# Editing a minibinder against a peptidase S1 domain-containing protein

The target was a peptidase S1 domain-containing protein from Cuscuta sect. Cleistogrammica.

Target sequence: MSLGDSSEEQRSRLYERVKHSIAYFQMEGEVVGGGVFFQVGSRQFVLTAAHVLYDRSGLKIRCYDQRSFDFDVVKMSRDKDLAVVSIIGGNGDEFPCLKLSDEEIDVGMEIHFIGHPDRKCFAYNIGRICCVSKTCGDIYRNELFLSNEPRFNKKPDPRFVDDFLGLSSSLHFVQAKNVHGGGRVGGTGAPFLNGNGDIVGVYSFTYKDSDYGVHLDEIKEELSC

Starting binder: GRLLRRLVGIHRRNPDDPDDRVRMVLEVFPNAQAGPGDPLRYVVDLYLYEPDDDEDPLYHHRGPLTEDQLERAIGMFHALTQ

Predicted starting complex, target first:
């Protein structure tokens, strides 16, 4: 299957196959996050990060073909930073949906990412997984707020034991490099995709050179409820 | 929403490396999406920046919090920005 195809040709075919399943959220002409169409049974939804939706009104979902839709929030999980919405006014339309990956996430796996940096919607970038799973609590201590000083390690635990800004400290993230394509705003909520175009994470944030997405297992758990 | 509070401080990540510092900004807003009886009364933004750059954050998270969670977030901010 890959014989005779360059990596560039394979990546271009993936982009052309999946771009219609990628969405973005817009408020008053500004991109505020991304998302992805997925399907449960016969019903179609958009998966995104919960913090894309907080304290925002007048949001629209936009598609590659430039259609614009209102939506209802179906599910909001702030402790996992995940949200599910349903399209209003897409009557009779069938959106191409992606699925959650059945394959394991491995170090070195390519992450295909279609985000919306700096109002350049549907920008394609390829990163790589550098750590299969890190908890929210580990990221706080070791990536964002690292301290080798004993007094920081002995600071009051309640701030880091249960949650950080509403996120569960046990929430798992995939850590990747080179996913964000230079635009962190507008990419939040867009999916991390494997080489098959299947969802392996939901982009949450970048810190320094690492891109963190809510882990596939967290997504599966949230959507199975 | 209307800004209720803004905290700004410097966090030294590594005491052995004086250049490993970030500027932390925590902003608090009312949660405009909270209905009557909803305990999630606030929306909080946390930003990290390079000390001399306030245009491109290194980190940003936004989420609704209860009053207790806000108190813990403010406590965390003060503990980290001494």
């Amino acid at each position: 299957m890959s014989l005779g195809d360059s990596s560039e040709e394979q990546r271009s075919r993936l982009y052309e196959r999946v771009k219609h399943s990628i969405a973005y959220f817009q408020m008053e002409g500004e991109v505020v996050g991304g998302g992805v169409f997925f399907q449960v049974g016969s019903r179609q939804f958009v998966l995104t990060a919960a913090h894309v939706l907080y304290d925002r009104s007048g949001l629209k979902i936009r598609c590659y073909d430039q259609r614009s839709f209102d939506f209802d929030v179906v599910k909001m999980s702030r402790d996992k930073d995940l949200a599910v919405v349903s399209i209003i006014g897409g009557n009779g339309d069938e959106f191409p949906c992606l699925k959650l990956s059945d394959e394991e996430i491995d170090v070195g796996m390519e992450i295909h990412f279609i985000g919306h940096p700096d109002r350049k919607c549907f920008a394609y970038n390829i990163g790589r997984i550098c750590c299969v799973s890190k908890t929210c609590g580990d990221i706080y201590r070791n990536e964002l707020f690292l301290s080798n000083e004993p007094r920081f390690n002995k600071k009051p635990d309640p701030r880091f034991v249960d949650d950080f800004l509403g996120l569960s400290s046990s929430l798992h993230f995939v850590q990747a490099k080179n996913v964000h394509g230079g635009g962190r705003v507008g990419g939040t909520g867009a999916p991390f995709l494997n080489g098959n175009g299947d969802i392996v994470g939901v982009y949450s944030f970048t810190y320094k050179d690492s891109d963190y997405g809510v882990h596939l297992d967290e997504i599966k758990e949230e959507l199975s409820c | 929403g209307r800004l209720l509070r803004r905290l700004v401080g410097i966090h030294r990540r590594n005491p052995d490396d004086p250049d490993d510092r970030v500027r932390m900004v925590l902003e608090v807003f009312p949660n405009a999406q909270a209905g009557p009886g909803d305990p999630l009364r606030y929306v909080v933004d946390l930003y990290l920046y390079e000390p001399d750059d306030d245009e491109d954050p290194l980190y940003h998270h936004r989420g609704p919090l209860t009053e207790d969670q806000l108190e813990r977030a403010i406590g965390m901010f003060h503990a980290l920005t001494q």

All structures and outcomes here came from computation, not from an assay.

## Variant 1: arginine 62 to lysine, leucine 80 to methionine

If I had to sum up the prediction for Lys62 with Met80 in a word, it'd be worse. In the starting design, the first baseline, binder Arg62 hydrogen-bonded to the target's Tyr54 backbone and formed a salt bridge with its Asp55, while Leu80 rested on target Phe145. The variant could not be placed reliably, leaving the cause open.

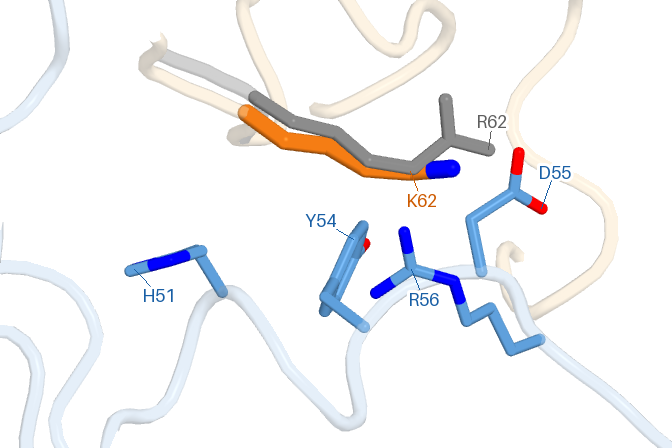
Arginine 62 to lysine, with the old side chain gray, the new one orange, and target His51, Tyr54, Asp55 and Arg56 blue. Here and below, any dashes link polar atoms that lie close in one sampled model; the description keeps to bonds found in a majority of the models.

## Variant 2: glycine 1 to tyrosine, leucine 58 to glutamate

Looking at Tyr1 with Glu58, the predicted verdict was strongly unfavorable. Binder Gly1 had only grazed target Asp55, whereas Leu58 lay against target Tyr207. A charge beside that ring may have been costly, but no dependable complex emerged to check this.

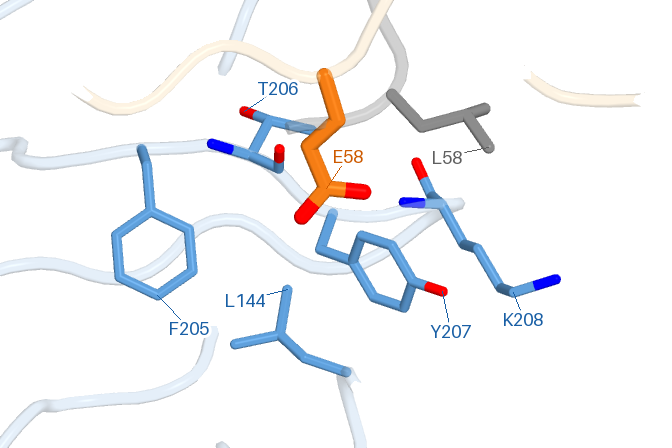
Leucine 58 to glutamate, overlaid on the baseline pose near target Tyr207 and Lys208.

## Variant 3: alanine 32 to proline, arginine 62 to glutamine, leucine 80 to methionine

With Pro32, Gln62 and Met80, predicted binding deteriorated sharply relative to the baseline. The backbone of binder Ala32 had hydrogen-bonded to target Asp55, and proline could have disturbed that loop. With the binding mode uncertain, no single edit could be blamed.

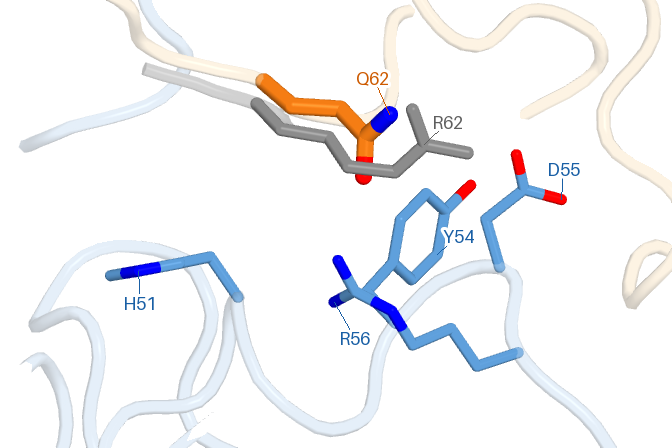
Arginine 62 to glutamine beside target Tyr54 and Asp55.

## Variant 4: leucine 58 to tyrosine, arginine 62 to tyrosine

Tyr58 and Tyr62 on the binder sent modelled binding far below the baseline. Both put bulky rings on the fourth strand, at positions that had met target Tyr207 and Asp55 respectively. No trustworthy placement showed whether either fitted.

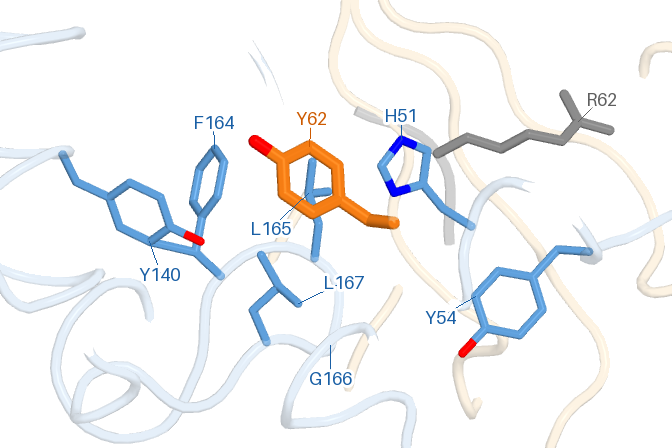
Arginine 62 to tyrosine, overlaid on the baseline pose near target His51, Tyr54 and Leu165.

## Variant 5: tyrosine 59 to phenylalanine, histidine 61 to glutamine

Predicted binding under Phe59 and Gln61 was improved, making this the baseline. Binder Phe59 kept the old ring's contacts with target Leu144, Phe205 and Tyr207 and added Tyr140, a largely hydrophobic setting that may not need a hydroxyl.

Binder His61 had leaned on target Leu165 and Leu167. Glutamine, whose amide both donates and accepts hydrogen bonds, kept Leu165 and bonded to target His51 and Ser204. Either edit could explain the gain, which came despite binder Arg62 losing its salt bridge.

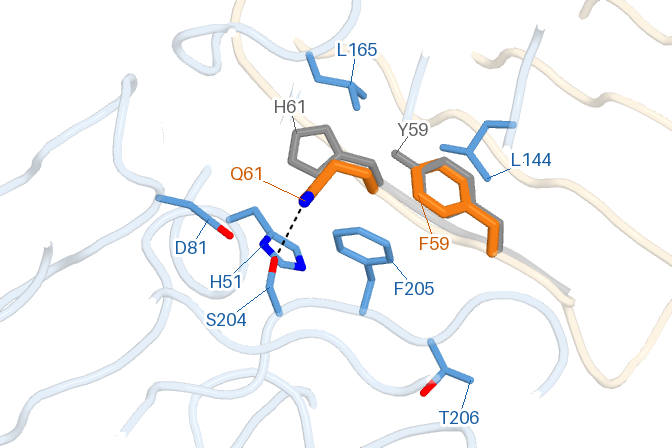
Tyrosine 59 to phenylalanine and histidine 61 to glutamine among target His51, Leu144, Ser204 and Phe205.

## Variant 6: arginine 2 to glutamate, proline 64 to leucine

Summed up briefly, the prediction for Glu2 with Leu64 was far better, and both were kept. Binder position 2 had no stable contact before or after. Leu64, like the proline, sat against target Tyr54 and Arg78 and made a backbone hydrogen bond to the latter. Leucine may fill that spot better and suit a strand better, though it was never tested alone. Binder Gly1 also gained a backbone bond to target Asp55.

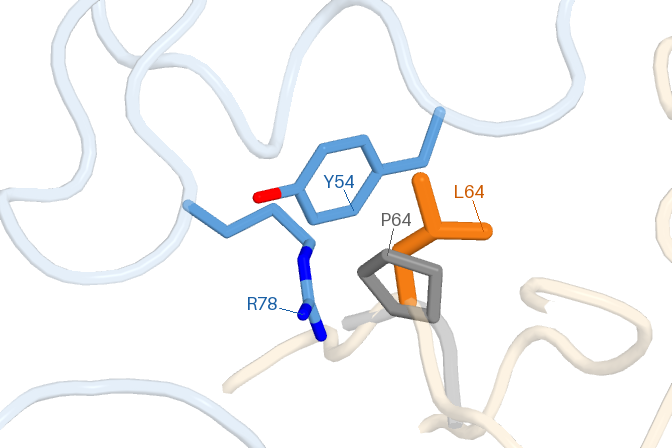
Proline 64 to leucine beside target Tyr54 and Arg78.

## Variant 7: histidine 11 to tyrosine, arginine 12 to histidine, leucine 65 to proline

For Tyr11, His12 and Pro65, the computed verdict was unfavorable. Binder Tyr11 stayed on target Phe145 and added a bond to its backbone, while position 12 remained unengaged. Pro65 gave up leucine's packing against target Leu165, a plausible source of the loss.

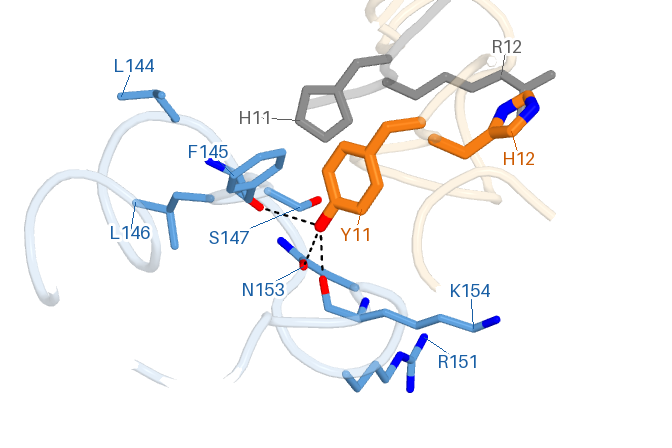
Histidine 11 to tyrosine and arginine 12 to histidine near target Phe145 and Ser147.

## Variant 8: glycine 1 to arginine, alanine 73 to arginine

Relative to the baseline, Arg1 with Arg73 weakened predicted binding. Binder Arg1 swapped a backbone bond for a salt bridge to target Asp55. Ala73 had only brushed target Leu165, whereas Arg73 engaged target Phe164. However, the binder shifted and its Ala32 and Gln33 lost their bonds to Asp55, perhaps outweighing the additions.

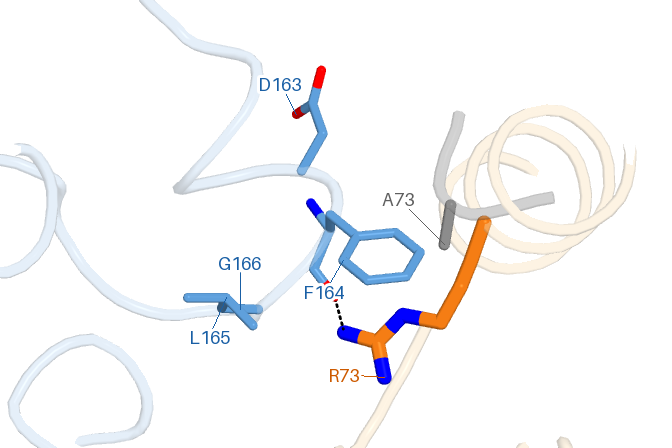
Alanine 73 to arginine beside target Phe164 and Leu165.

## Variant 9: proline 15 to glutamate, alanine 79 to asparagine

Glu15 and Asn79 on the binder left expected binding flat, so the baseline stood. Position 15 lost most of its contact with target Asn148 and Glu149, suggesting that this loop packing mattered little. Helix position 79 stayed peripheral.

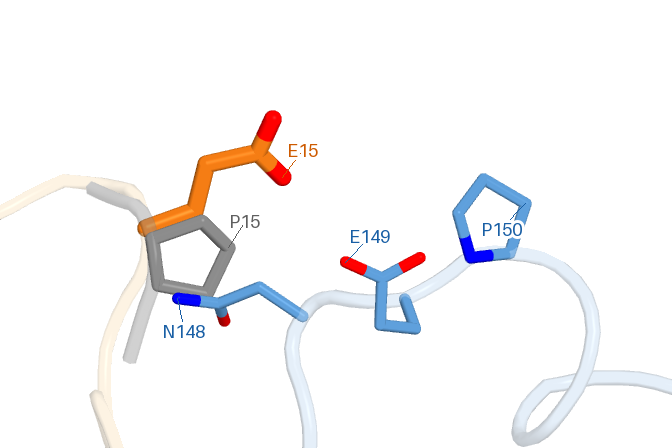
Proline 15 to glutamate near target Asn148, Glu149 and Pro150.

## Variant 10: proline 15 to tyrosine, arginine 62 to phenylalanine

Modelled binding under Tyr15 and Phe62 was preserved, and neither was adopted. Binder Phe62 still touched target His51 but lost the bond to Tyr54 and the close approach to positively charged Arg56. Tyr15 and nearby binder residues gained hydrogen bonds along target Leu146 to Asn148. Gains and losses may have cancelled.

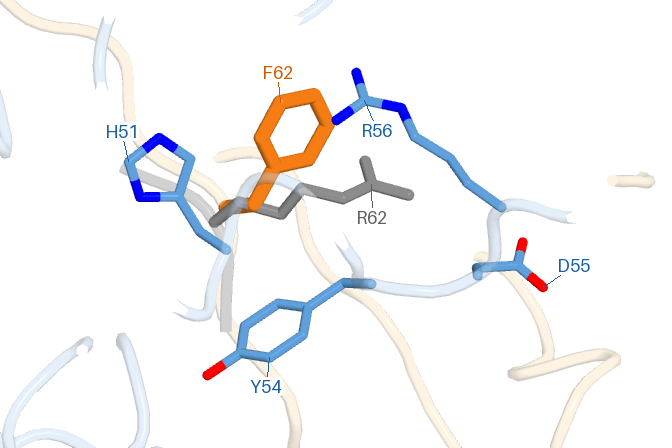
Arginine 62 to phenylalanine beside target His51, Tyr54 and Arg56.

## Variant 11: glutamine 61 to glutamate, leucine 64 to glutamate, glycine 75 to alanine

My summary of the prediction for Glu61, Glu64 and Ala75 would be much worse. Binder Gly75 had been marginal, but Gln61 had nestled against target Leu165 and Leu167, and Leu64 against target Tyr54 and Arg78. Burying two carboxylates was possibly too expensive, although no reliable structure supported that reading.

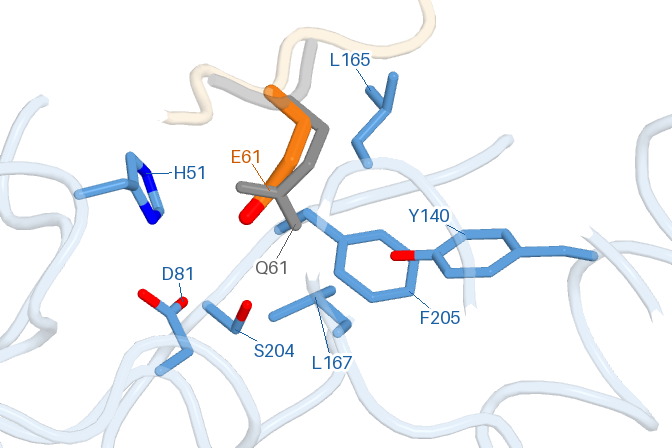
Glutamine 61 to glutamate, overlaid on the baseline pose near target His51, Asp81 and Leu165.

## Variant 12: arginine 12 to asparagine, arginine 72 to glutamate

Looking at Asn12 with Glu72, the predicted verdict was neutral, and the baseline stayed. Binder Asn12 merely skimmed target Ser147. Glu72 lost arginine's packing against target Arg159, so that contact appeared dispensable.

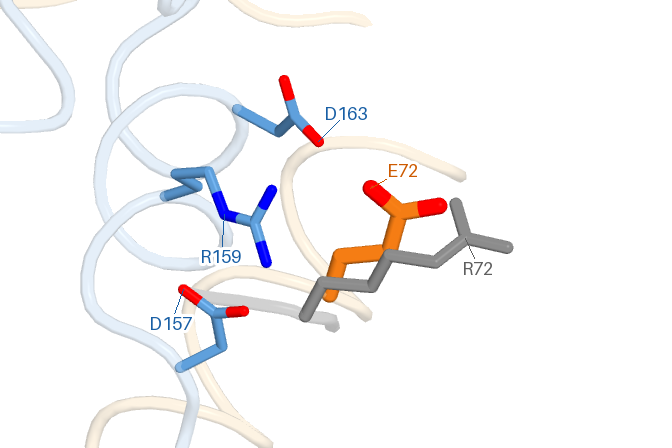
Arginine 72 to glutamate near target Asp157, Arg159 and Asp163.

## Variant 13: arginine 12 to methionine, glutamine 69 to lysine

With Met12 and Lys69, computed binding deteriorated from the baseline. Binder position 12 still had no steady partner. Gln69 had hydrogen-bonded to target Arg78, and lysine, positive and unable to accept such a bond, lost it. That seemed the likelier cause.

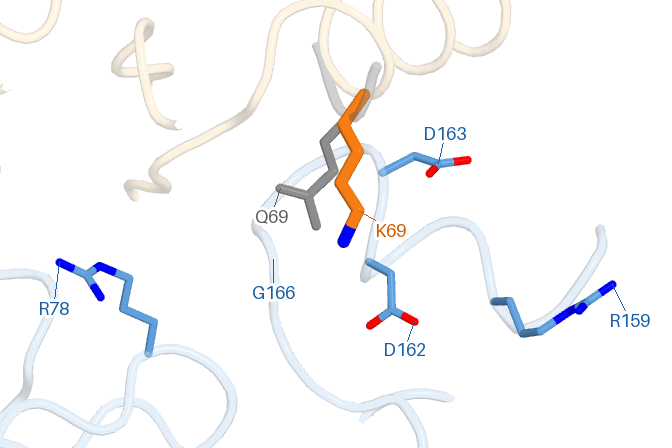
Glutamine 69 to lysine near target Arg78, Asp162 and Asp163.

## Variant 14: histidine 11 to methionine, leucine 65 to tyrosine

Met11 and Tyr65 on the binder brought predicted binding down. Met11 retained target Phe145, and Tyr65 retained target Leu165 while adding a bond to its backbone. Those contacts did not explain the drop, though binder Gly1, Val43 and Leu46 lost contacts elsewhere.

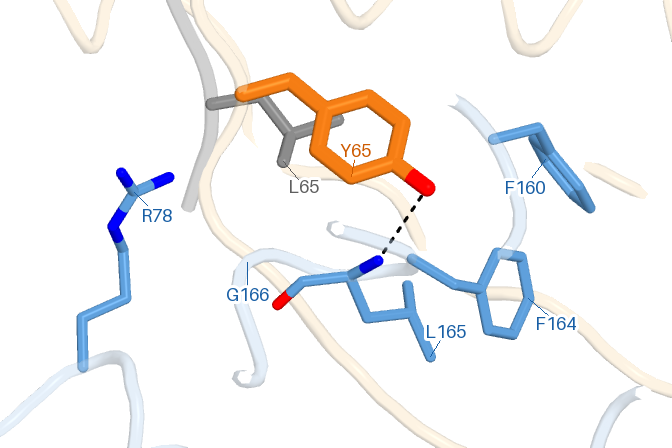
Leucine 65 to tyrosine beside target Phe164 and Leu165.

## Variant 15: arginine 13 to proline, arginine 21 to threonine, proline 30 to glutamate

Expected binding under Pro13, Thr21 and Glu30 was improved, and all three entered the baseline. Binder Arg13 had sat near target Lys208, so removing its charge may have relieved repulsion. Position 21 stayed unengaged, and position 30 still only grazed target Asp55. Binder Asp56 also gained a salt bridge with target Arg184.

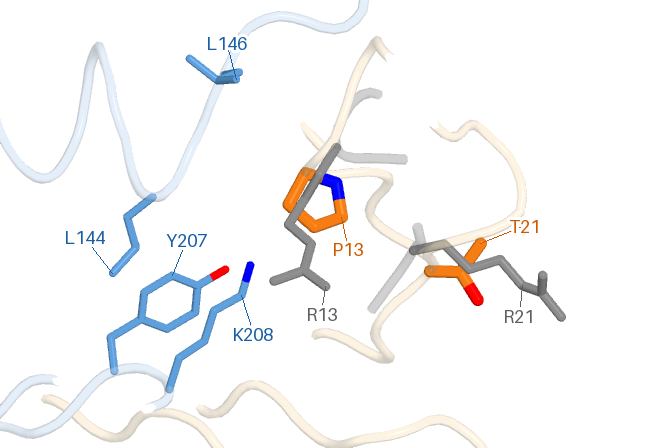
Arginine 13 to proline and arginine 21 to threonine, with target Leu144, Leu146 and Lys208.

## Variant 16: histidine 11 to methionine, phenylalanine 29 to lysine, proline 57 to histidine

In a word, the prediction for Met11, Lys29 and His57 was neutral, and none was kept. Binder Met11 again held target Phe145, position 29 stayed marginal, and His57 gained a bond to the target's Gly183 backbone. Tolerance of Met11 here pointed tentatively to Tyr65 as the problem in variant 14.

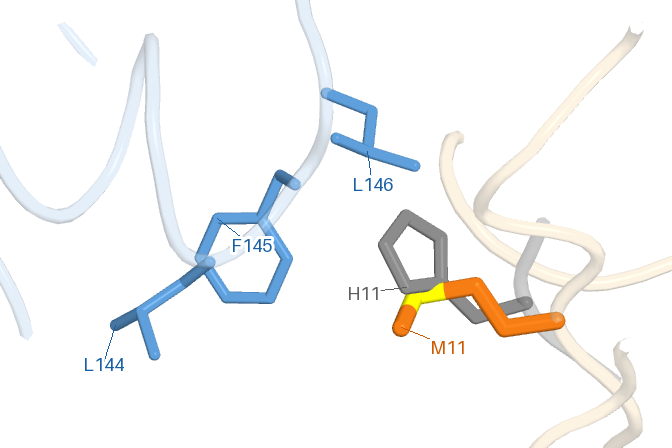
Histidine 11 to methionine beside target Phe145.

## Variant 17: threonine 21 to valine, glutamate 30 to aspartate, glutamine 61 to tyrosine

For Val21, Asp30 and Tyr61, the modelled verdict was neutral, leaving the baseline in place. The first two hardly met the target. Binder Tyr61 traded glutamine's hydrogen bond to target His51 for one to Asp81 and lay against His51, Leu165 and Leu167, apparently an even exchange.

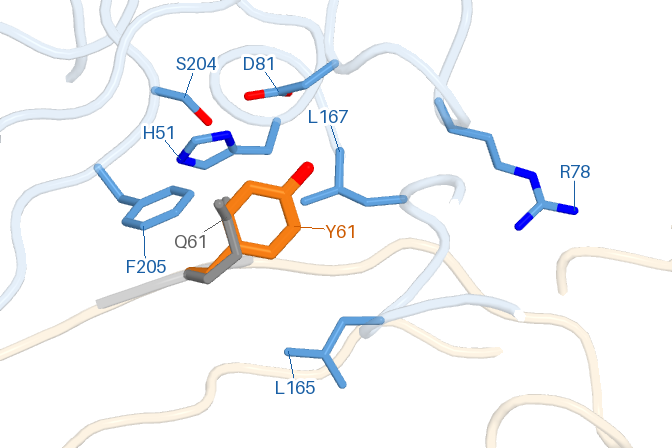
Glutamine 61 to tyrosine among target His51, Asp81, Leu165 and Leu167.

## Variant 18: phenylalanine 29 to valine, valine 43 to arginine, leucine 46 to isoleucine

Relative to the baseline, Val29, Arg43 and Ile46 lowered predicted binding. Binder Arg43 added a salt bridge to target Asp55, but binder Gly1, Ala32 and Gln33 lost their hydrogen bonds to it, and position 29 lost its faint contact. Ile46 also no longer reached target Phe145. Disruption at either site could have been responsible.

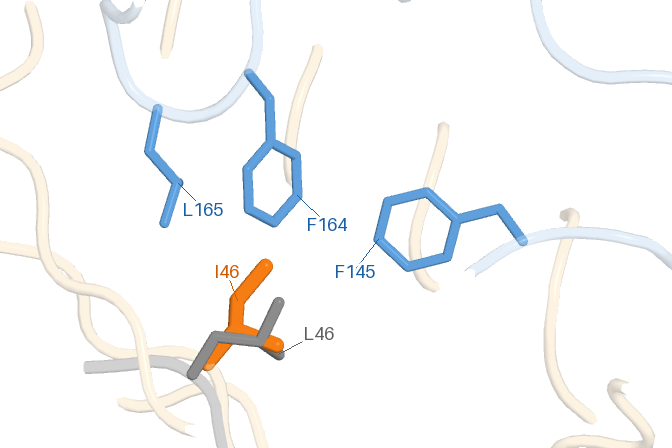
Leucine 46 to isoleucine near target Phe145, Phe164 and Leu165.

## The resulting design and what this target wants

The best design was variant 15, predicted to bind far better than the start. Its accumulated edits gave Glu2, Pro13, Thr21, Glu30, Phe59, Gln61 and Leu64.

Final binder: GELLRRLVGIHRPNPDDPDDTVRMVLEVFENAQAGPGDPLRYVVDLYLYEPDDDEDPLFHQRGLLTEDQLERAIGMFHALTQ

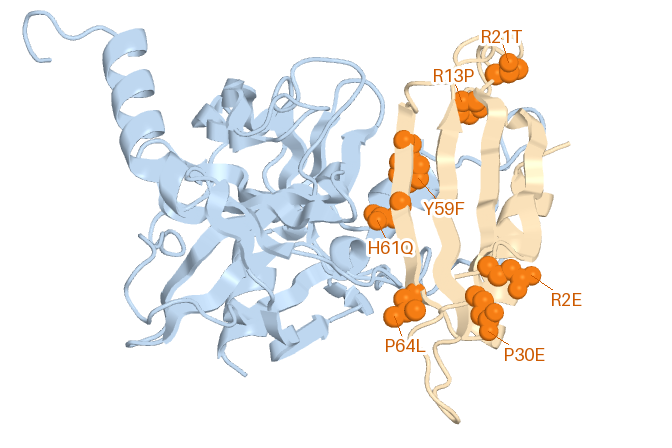
The whole final complex, with the target pale blue, the binder pale orange and side chains that differ from the start as orange spheres.

The predictions favored a largely hydrophobic interface along the binder's fourth strand. That meant an aromatic at 59 against target Leu144, Phe205 and Tyr207, leucine at 64 against target Tyr54 and Arg78, and leucine at 65 against target Leu165. Binder Met24, Leu46, Leu48 and Leu80 covered target Phe145.

They also favored uncharged hydrogen-bonding side chains on the binder: glutamine or tyrosine at 61 near target His51, and glutamine at 69 facing target Arg78. Arginine was retained at 62, although phenylalanine was tolerated in one combination.

The computed results argued against acids at binder 58, 61 and 64, proline or tyrosine at 65, and positive charge near target Arg78 or Lys208. Both new salt bridges to target Asp55 came with lost backbone hydrogen bonds and weaker predicted binding. Because every variant combined edits, these preferences remain inferences.